Designing an antibody against succinate dehydrogenase assembly factor 2

The target was succinate dehydrogenase assembly factor 2 from Succinimonas, or possibly one domain of it. The site combined helical surface with neighbouring loops, and the binder was an antibody Fv. All structures and outcomes here were predicted by a model, and none was measured.

Target sequence: MITAGRLDSLRWQSRRGMKEIDLMLEPFVNRHIPELPDETVALYEKLLMCSDLELVRYLLRNVVPGDPELREIVELVISCHRKDFPDSAQGLE

Starting antibody: VH: EVQLVESGGGLVQPGGSLRLSCAASGFTFGDYFMHWVRQAPGKGLEWVAYILSRRSSTDYADSVKGRFTISADTSKNTAYLQMNSLRAEDTAVYYCARYPVILVPGGPDYFDYWGQGTLVTVSS VL: DIQMTQSPSSLSASVGDRVTITCRASQDINNELAWYQQKPGKAPKLLIYSASSLQSGVPSRFSGSGSGTDFTLTISSLQPEDFATYYCQQDQNLPFTFGQGTKVEIK

The two are predicted to dock like this:
């Protein structure tokens, strides 16, 4: 069970100041992290330690991380985004 | 027309400091990571640092961490590389290059535009 | 860090020849590879991105192939303006790293 303090820290870290990334990470941390196992929360913490350039590449450019742990959490973030915002995926040309 | 113009290179003694500038035009500055890549005489290319001005996001190659600081002035569309504690191995042509934040379909996702470079020589 | 190794370090060829340059990554980089051309005194110029996508304005005689760890740049019919040094670059991970370069000379 994630503590309130840990969750608040992750919310702060999830705001990167890049609109395109924030639209993926903020819903993920607010909607999904509270319901995820501690093992998965640790993967998200690892993802947030990446540079902003790495986050752009993984989340916006579909670059597959070499690290299996990063690959797992990136796939989950993208999957959750598609479930949360299906119209944005279908509205793309 | 996209243009990147480096300036500020020159001759400096070991231990000295130098500040490079990269003036950008022809594109939305905040939509690109601005990078510095250097090339020692007769050698290959080495990535040095990046900045994304919208968030002041930066990262550095290990060889320059703690000695170099990258910054940007968005009002001037200019990136800067402050180089301190310079060493002979920092002698190189320094290029700035852009790297897009968002891909457009069919567009490049690598260093698609480079400046002409500015020479830094660190010598006694 | 991901090390990029190019082969050969240099080659000489005649106008019209097919030229092949290889690049090997020290670990799997999927298709995250670019090729650049650099002429003396000039900045590098992007030729190929994502291993096989041709940059706008680059002649179709240039092509790229490969994935994983082994990549190839091919010039199908070498022209006089193609003598230059060619570099591969991975952007799978920071730090971005480049091959040591391949100098192409025309006989």

Residues are numbered sequentially along each chain, without an antibody numbering scheme. Antibody residues are marked heavy-chain or light-chain, and all others belong to the target.

The site included nonpolar L53 and V56, acidic E20, D52 and E54, basic R57 and R61, and a loop running from V63 to D67. In the starting model, heavy-chain F33 and Y50 and light-chain L94 and F96 gathered around L53, while light-chain D91 formed a salt bridge with R57. This design was the first lead, and each variant was built on the current lead and compared with it.

1. Heavy-chain R54->L, in CDR-H2, left predicted affinity about the same. Neither arginine nor leucine held a steady contact with the target, which probably explains why exchanging a charge for a hydrocarbon mattered so little. The substitution was not kept.

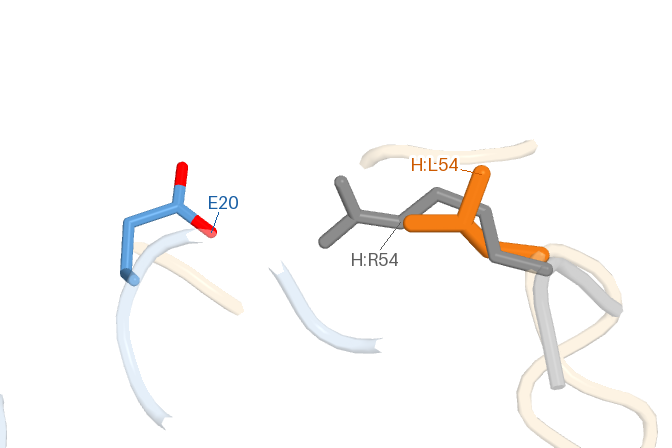
Heavy-chain R54->L is shown with target E20, with the old side chain gray, the new one orange and target residues blue. These views use one predicted model apiece and draw its polar contacts as dashes; the description keeps to bonds found in a majority of the models.

2. Heavy-chain D59->N in CDR-H2, together with light-chain L94->F in CDR-L3, was inferior by the score. The aspartate had only grazed S51, whereas the leucine had rested against L53. The model could not place the variant reliably. A rigid ring may have crowded L53, but the paired substitutions could not be judged separately, and both were dropped.

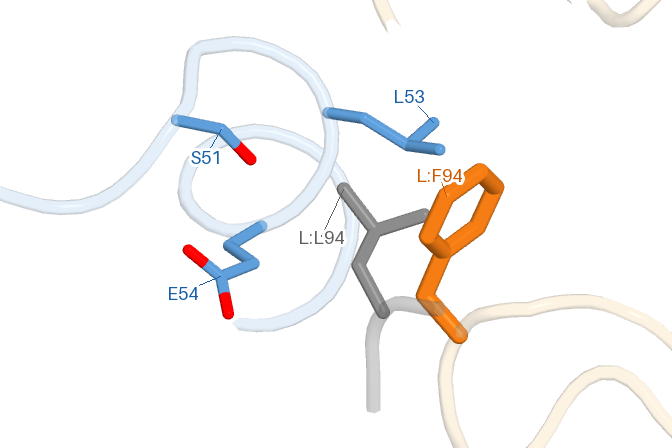
Light-chain L94->F is shown with target S51, L53 and E54.

3. With heavy-chain R54->Y, the score was essentially unchanged. Tyrosine brushed G17 and M18, where arginine had made no lasting contact. Elsewhere, light-chain N93 gained a hydrogen bond to Y58, and light-chain L94 traded packing on L53 for a backbone hydrogen bond to E54. The substituted position again seemed peripheral, and the current lead stayed.

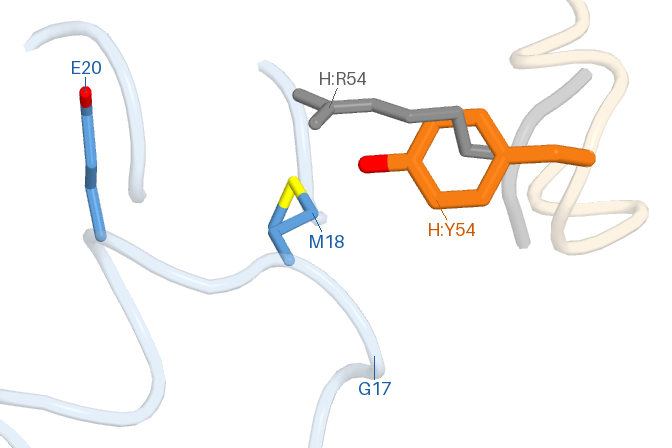
Heavy-chain R54->Y is shown with target G17, M18 and E20.

4. Heavy-chain D109->E, in CDR-H3, made no clear difference to predicted affinity. Aspartate had been in marginal contact with R61, and the longer glutamate found no steady partner, although light-chain N93 gained a hydrogen bond to Y58. Extra reach apparently did not help the acid engage the arginine, and the variant was set aside.

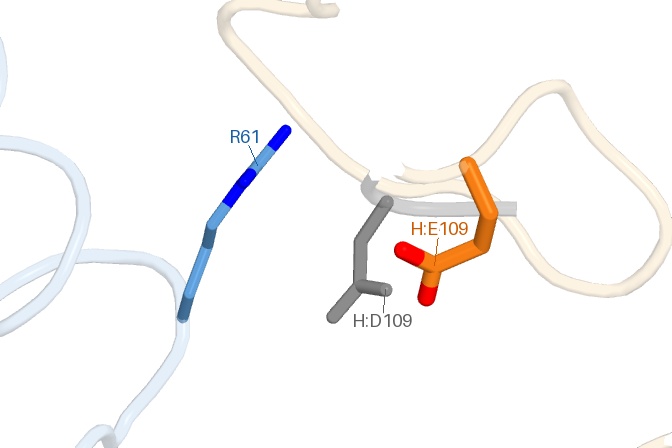
Heavy-chain D109->E is shown with target R61.

5. Predicted affinity rose with light-chain N93->R, in CDR-L3. Asparagine had scarcely reached Y58, but arginine formed a salt bridge with E54, suggesting that a long, positive side chain suited this acidic spot. Light-chain Q92 also gained a backbone hydrogen bond to Y58, and heavy-chain Y99 settled against R57, while packing was lost between heavy-chain F33 and D52 and between light-chain L94 and L53. This variant became the current lead.

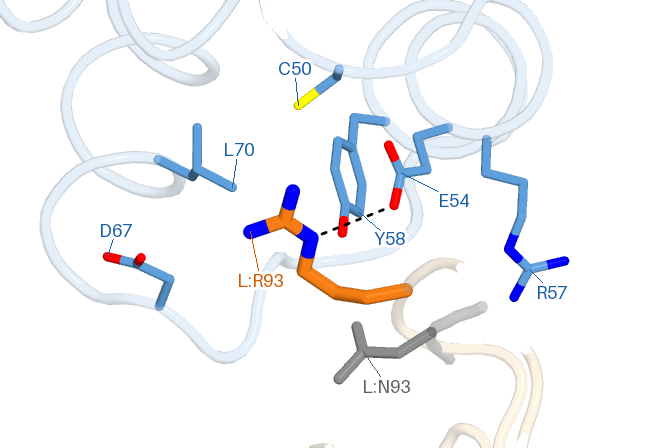
Light-chain N93->R is shown with target residues including E54, Y58 and D67.

6. Heavy-chain F33->R, in CDR-H1, sent predicted affinity down sharply. Phenylalanine had packed against L53, and with arginine no dependable binding arrangement emerged. Burying a charge beside a leucine is costly, which probably contributed. Phenylalanine was retained.

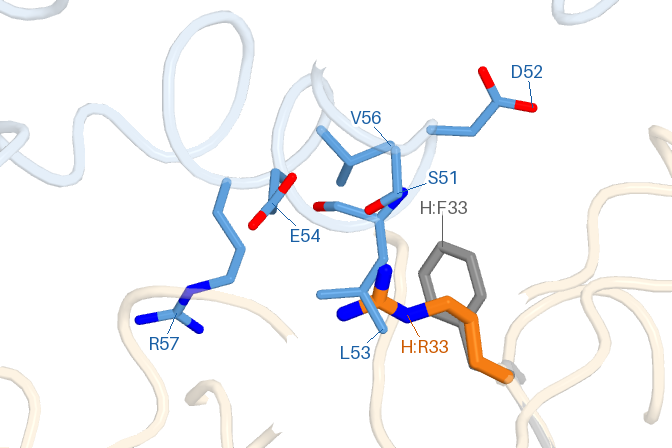
Heavy-chain F33->R, laid onto the earlier design's pose, is shown with target residues including D52, L53 and V56.

7. Light-chain D91->E and Q92->I, both in CDR-L3, gave a variant that was inferior by the score. Glutamate preserved the aspartate's contacts with R57, including the salt bridge. Glutamine had hydrogen-bonded to Y58 and to the backbone of V64 and G66, and had packed on P65. Isoleucine kept only the bond from its own backbone to Y58. Losing the amide was the likelier cause, though the pairing left this unproven. Neither substitution was kept.

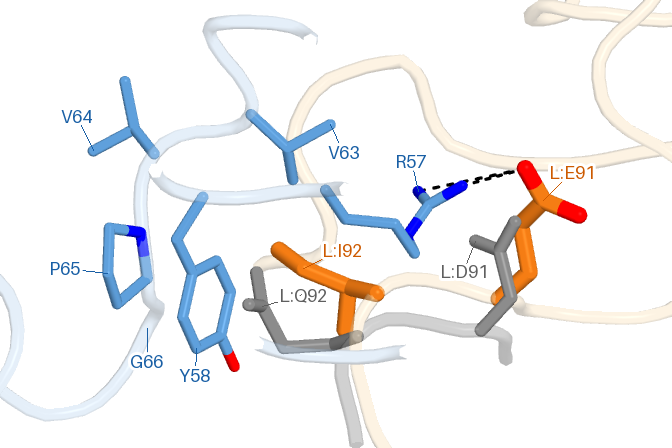
Light-chain Q92->I and D91->E are shown with target R57, Y58 and V63 through G66.

8. Heavy-chain P100->F, in CDR-H3, proved superior by the score. Proline's backbone had hydrogen-bonded to R61, yet phenylalanine made no steady contact, so local interactions did not explain the gain. Removing proline's constraint may have let the loop resettle: heavy-chain P105 now packed on N62, and heavy-chain G106 formed a backbone-to-backbone hydrogen bond with R61, although heavy-chain L103 left R61. Light-chain R93 also gained a salt bridge with D67. The variant took over as the current lead.

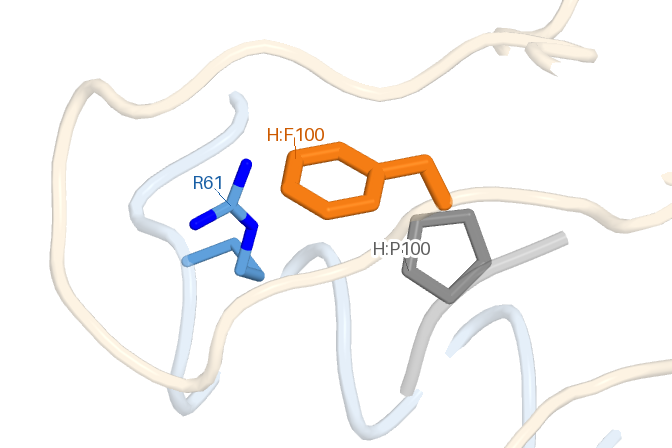
Heavy-chain P100->F is shown with target R61.

9. Predicted affinity fell with heavy-chain F33->Y. Both rings packed against L53, so the contacts offered no clear explanation. The added hydroxyl may have been poorly accommodated in nonpolar surroundings. The current lead was unchanged.

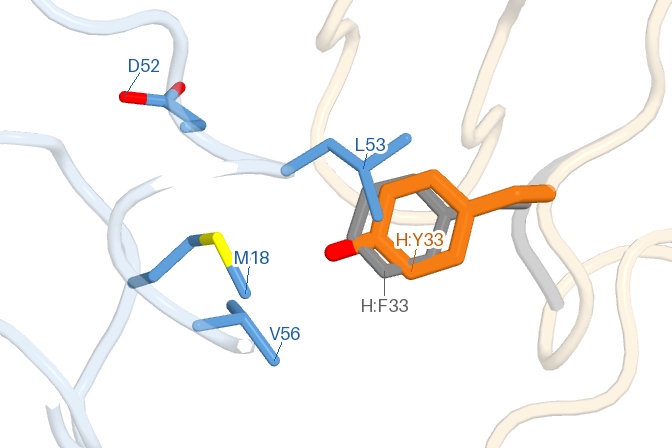
Heavy-chain F33->Y is shown with target M18, D52, L53 and V56.

10. Light-chain Q92->M was far inferior by the score. Glutamine had tied Y58 and the V64 to G66 loop to the antibody, whereas the methionine variant could not be positioned with confidence. Methionine is similar in length but lacks the amide's donor and acceptor. Made alone, this substitution strengthened the inference from variant 7 that the hydrogen bonds mattered, and it was discarded.

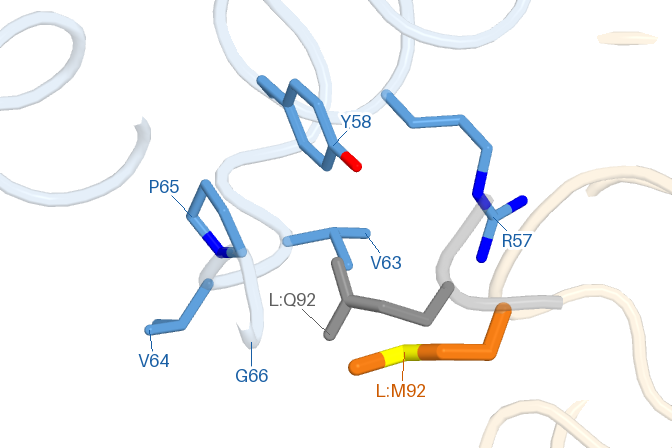
Light-chain Q92->M is shown with target R57, Y58 and V63 through G66.

11. Combining heavy-chain D59->T with light-chain L94->W produced a large fall in predicted affinity. The aspartate had lain at the edge of S51, while the leucine had packed on L53 and E54 and hydrogen-bonded to E54 through its backbone. The variant's placement was uncertain. As in variant 2, an aromatic ring may have been too bulky, but the heavy-chain substitution could also have been responsible. Both were rejected.

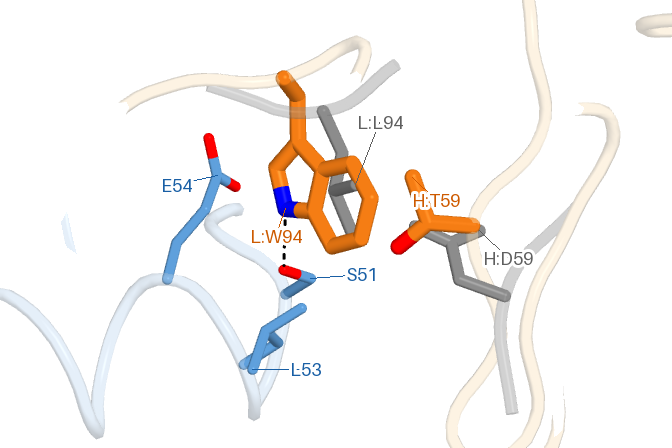
Light-chain L94->W and heavy-chain D59->T are shown with target S51, L53 and E54.

12. Heavy-chain L103->I in CDR-H3, with light-chain E32->K in CDR-L1, lowered predicted affinity steeply. Leucine had packed on E20 and L60, whereas isoleucine only skimmed E20. Lysine still rested on V63, but it replaced the glutamate's salt bridge to R57 with a nearby like charge. Light-chain D91 also lost its packing on R57. Repulsion and poorer packing were both plausible causes, and neither substitution was carried forward.

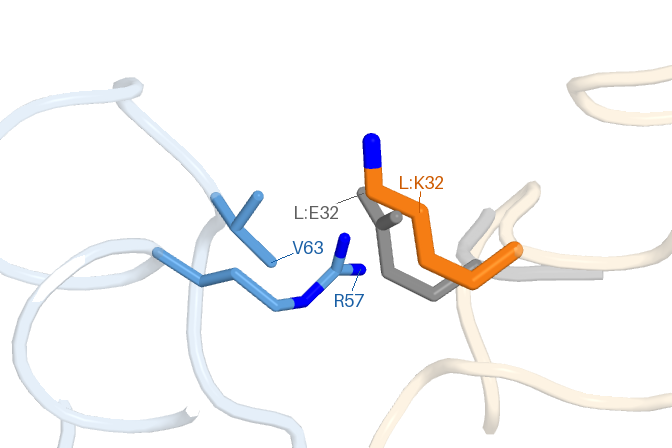
Light-chain E32->K is shown with target R57 and V63.

13. Light-chain N30->Y, in CDR-L1, was much inferior by the score. Asparagine had hardly touched V64, while tyrosine packed on V64 and R71 and hydrogen-bonded to R71. These contacts did not account for the loss, a reminder that added contact need not improve a design. Asparagine stayed.

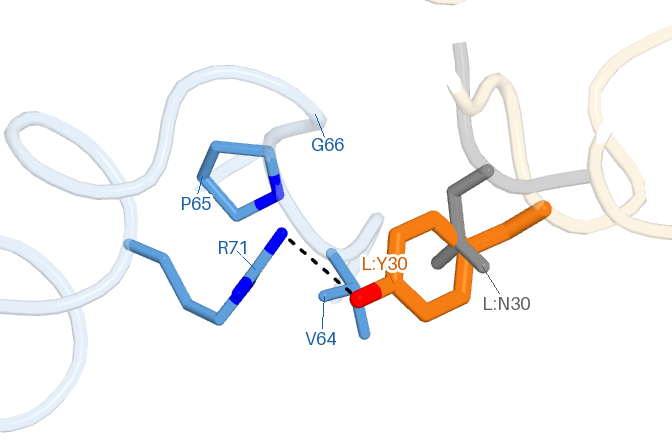
Light-chain N30->Y is shown with target V64, P65, G66 and R71.

14. With heavy-chain F33->M, predicted affinity fell. Methionine kept the packing on L53 and reached V56 too. However, heavy-chain Y99 lost contact with L53, heavy-chain P105 with N62, and heavy-chain G106 with R61. Taken with the arginine and tyrosine variants, this suggested a need for a side chain both nonpolar and ring-shaped. The substitution was dropped.

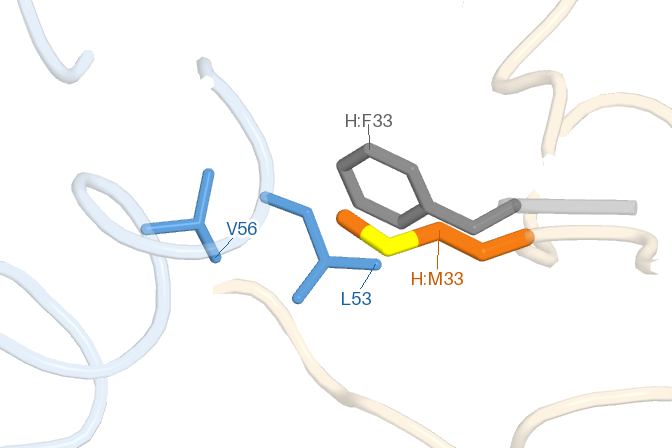
Heavy-chain F33->M is shown with target L53 and V56.

15. Heavy-chain V101->A and V104->T, both in CDR-H3, raised predicted affinity substantially. Heavy-chain V101 had lightly touched L53, V56 and R61, and alanine grazed only R61. Heavy-chain V104 had brushed L60 and R61, whereas threonine, similar in shape but bearing a hydroxyl, hydrogen-bonded to R61 through both side chain and backbone. Heavy-chain F100 now packed on V56 and R57, perhaps using room freed by alanine. The variant also lost the heavy-chain P105 and G106 contacts from variant 8 and brought heavy-chain R55 near the like charge of K19. The credit belonged to the pair, and both entered the current lead.

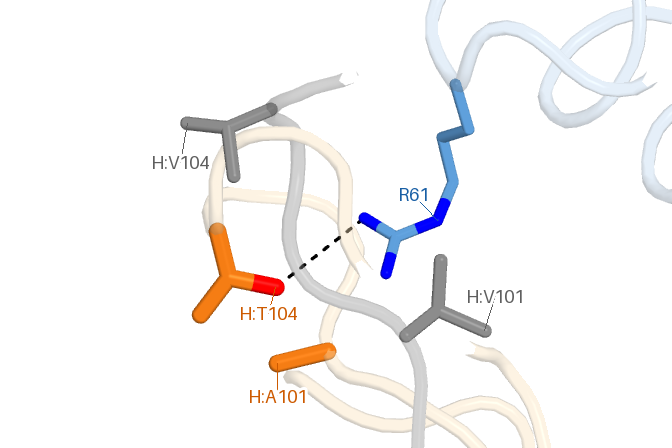
Heavy-chain V104->T and V101->A are shown with target R61, with the old binder laid onto the new pose.

16. Heavy-chain Y50->P, in CDR-H2, caused a steep fall in predicted affinity. Tyrosine had both packed on L53 and hydrogen-bonded to its backbone, while proline barely reached it. Heavy-chain R55 also lost its packing on M18 and its salt bridge with E20. Proline probably removed an anchor and may have distorted the loop, and it was not kept.

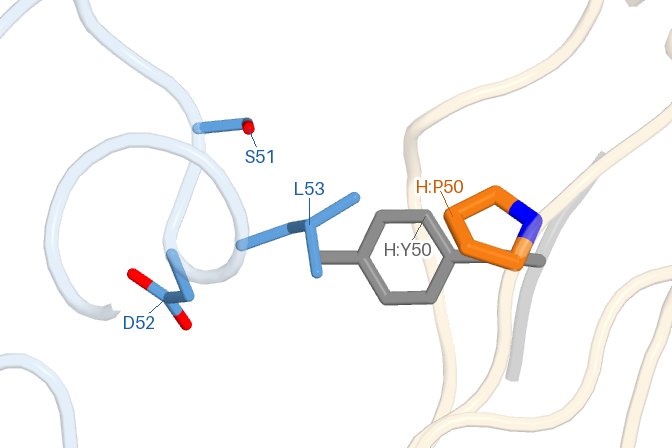
Heavy-chain Y50->P is shown with target S51, D52 and L53.

The best design overall was variant 15, which carried heavy-chain P100->F, V101->A and V104->T and light-chain N93->R. It was far superior to the start by the score, and its interface was modelled with confidence.

Final antibody: VH: EVQLVESGGGLVQPGGSLRLSCAASGFTFGDYFMHWVRQAPGKGLEWVAYILSRRSSTDYADSVKGRFTISADTSKNTAYLQMNSLRAEDTAVYYCARYFAILTPGGPDYFDYWGQGTLVTVSS VL: DIQMTQSPSSLSASVGDRVTITCRASQDINNELAWYQQKPGKAPKLLIYSASSLQSGVPSRFSGSGSGTDFTLTISSLQPEDFATYYCQQDQRLPFTFGQGTKVEIK

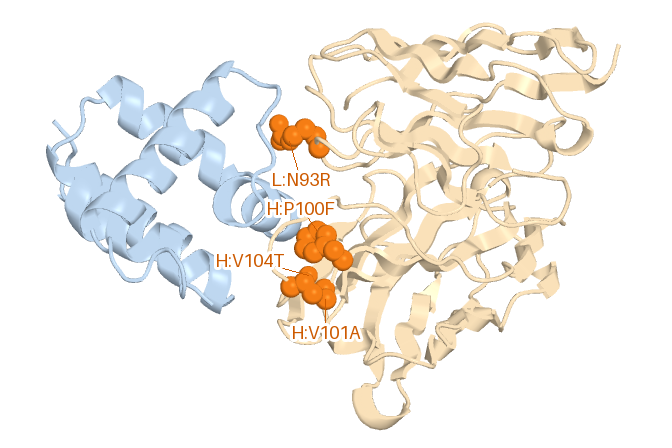
The whole final complex is shown with the target pale blue, the binder pale orange and the side chains that differ from the start as orange spheres.

The predictions favored an aromatic enclosure for L53, with phenylalanine at heavy-chain 33 and tyrosine at heavy-chain 50, supported by light-chain F96. They favored acids around R57, supplied by light-chain E32 and D91 and heavy-chain D109, and an arginine at light-chain 93 facing E54. Y58 and the loop around V64 were best served by the amide of light-chain Q92. In CDR-H3, the preferred combination was heavy-chain F100 lying across V56, R57 and R61, a small residue at heavy-chain 101, and heavy-chain T104 hydrogen-bonding to R61.

The predictions disfavored arginine, tyrosine or methionine at heavy-chain 33, proline at heavy-chain 50, nonpolar replacements for light-chain Q92, and tyrosine at light-chain 30. Lysine at light-chain 32 and aromatic rings at light-chain 94 also looked worth avoiding, although each was tested only alongside another substitution.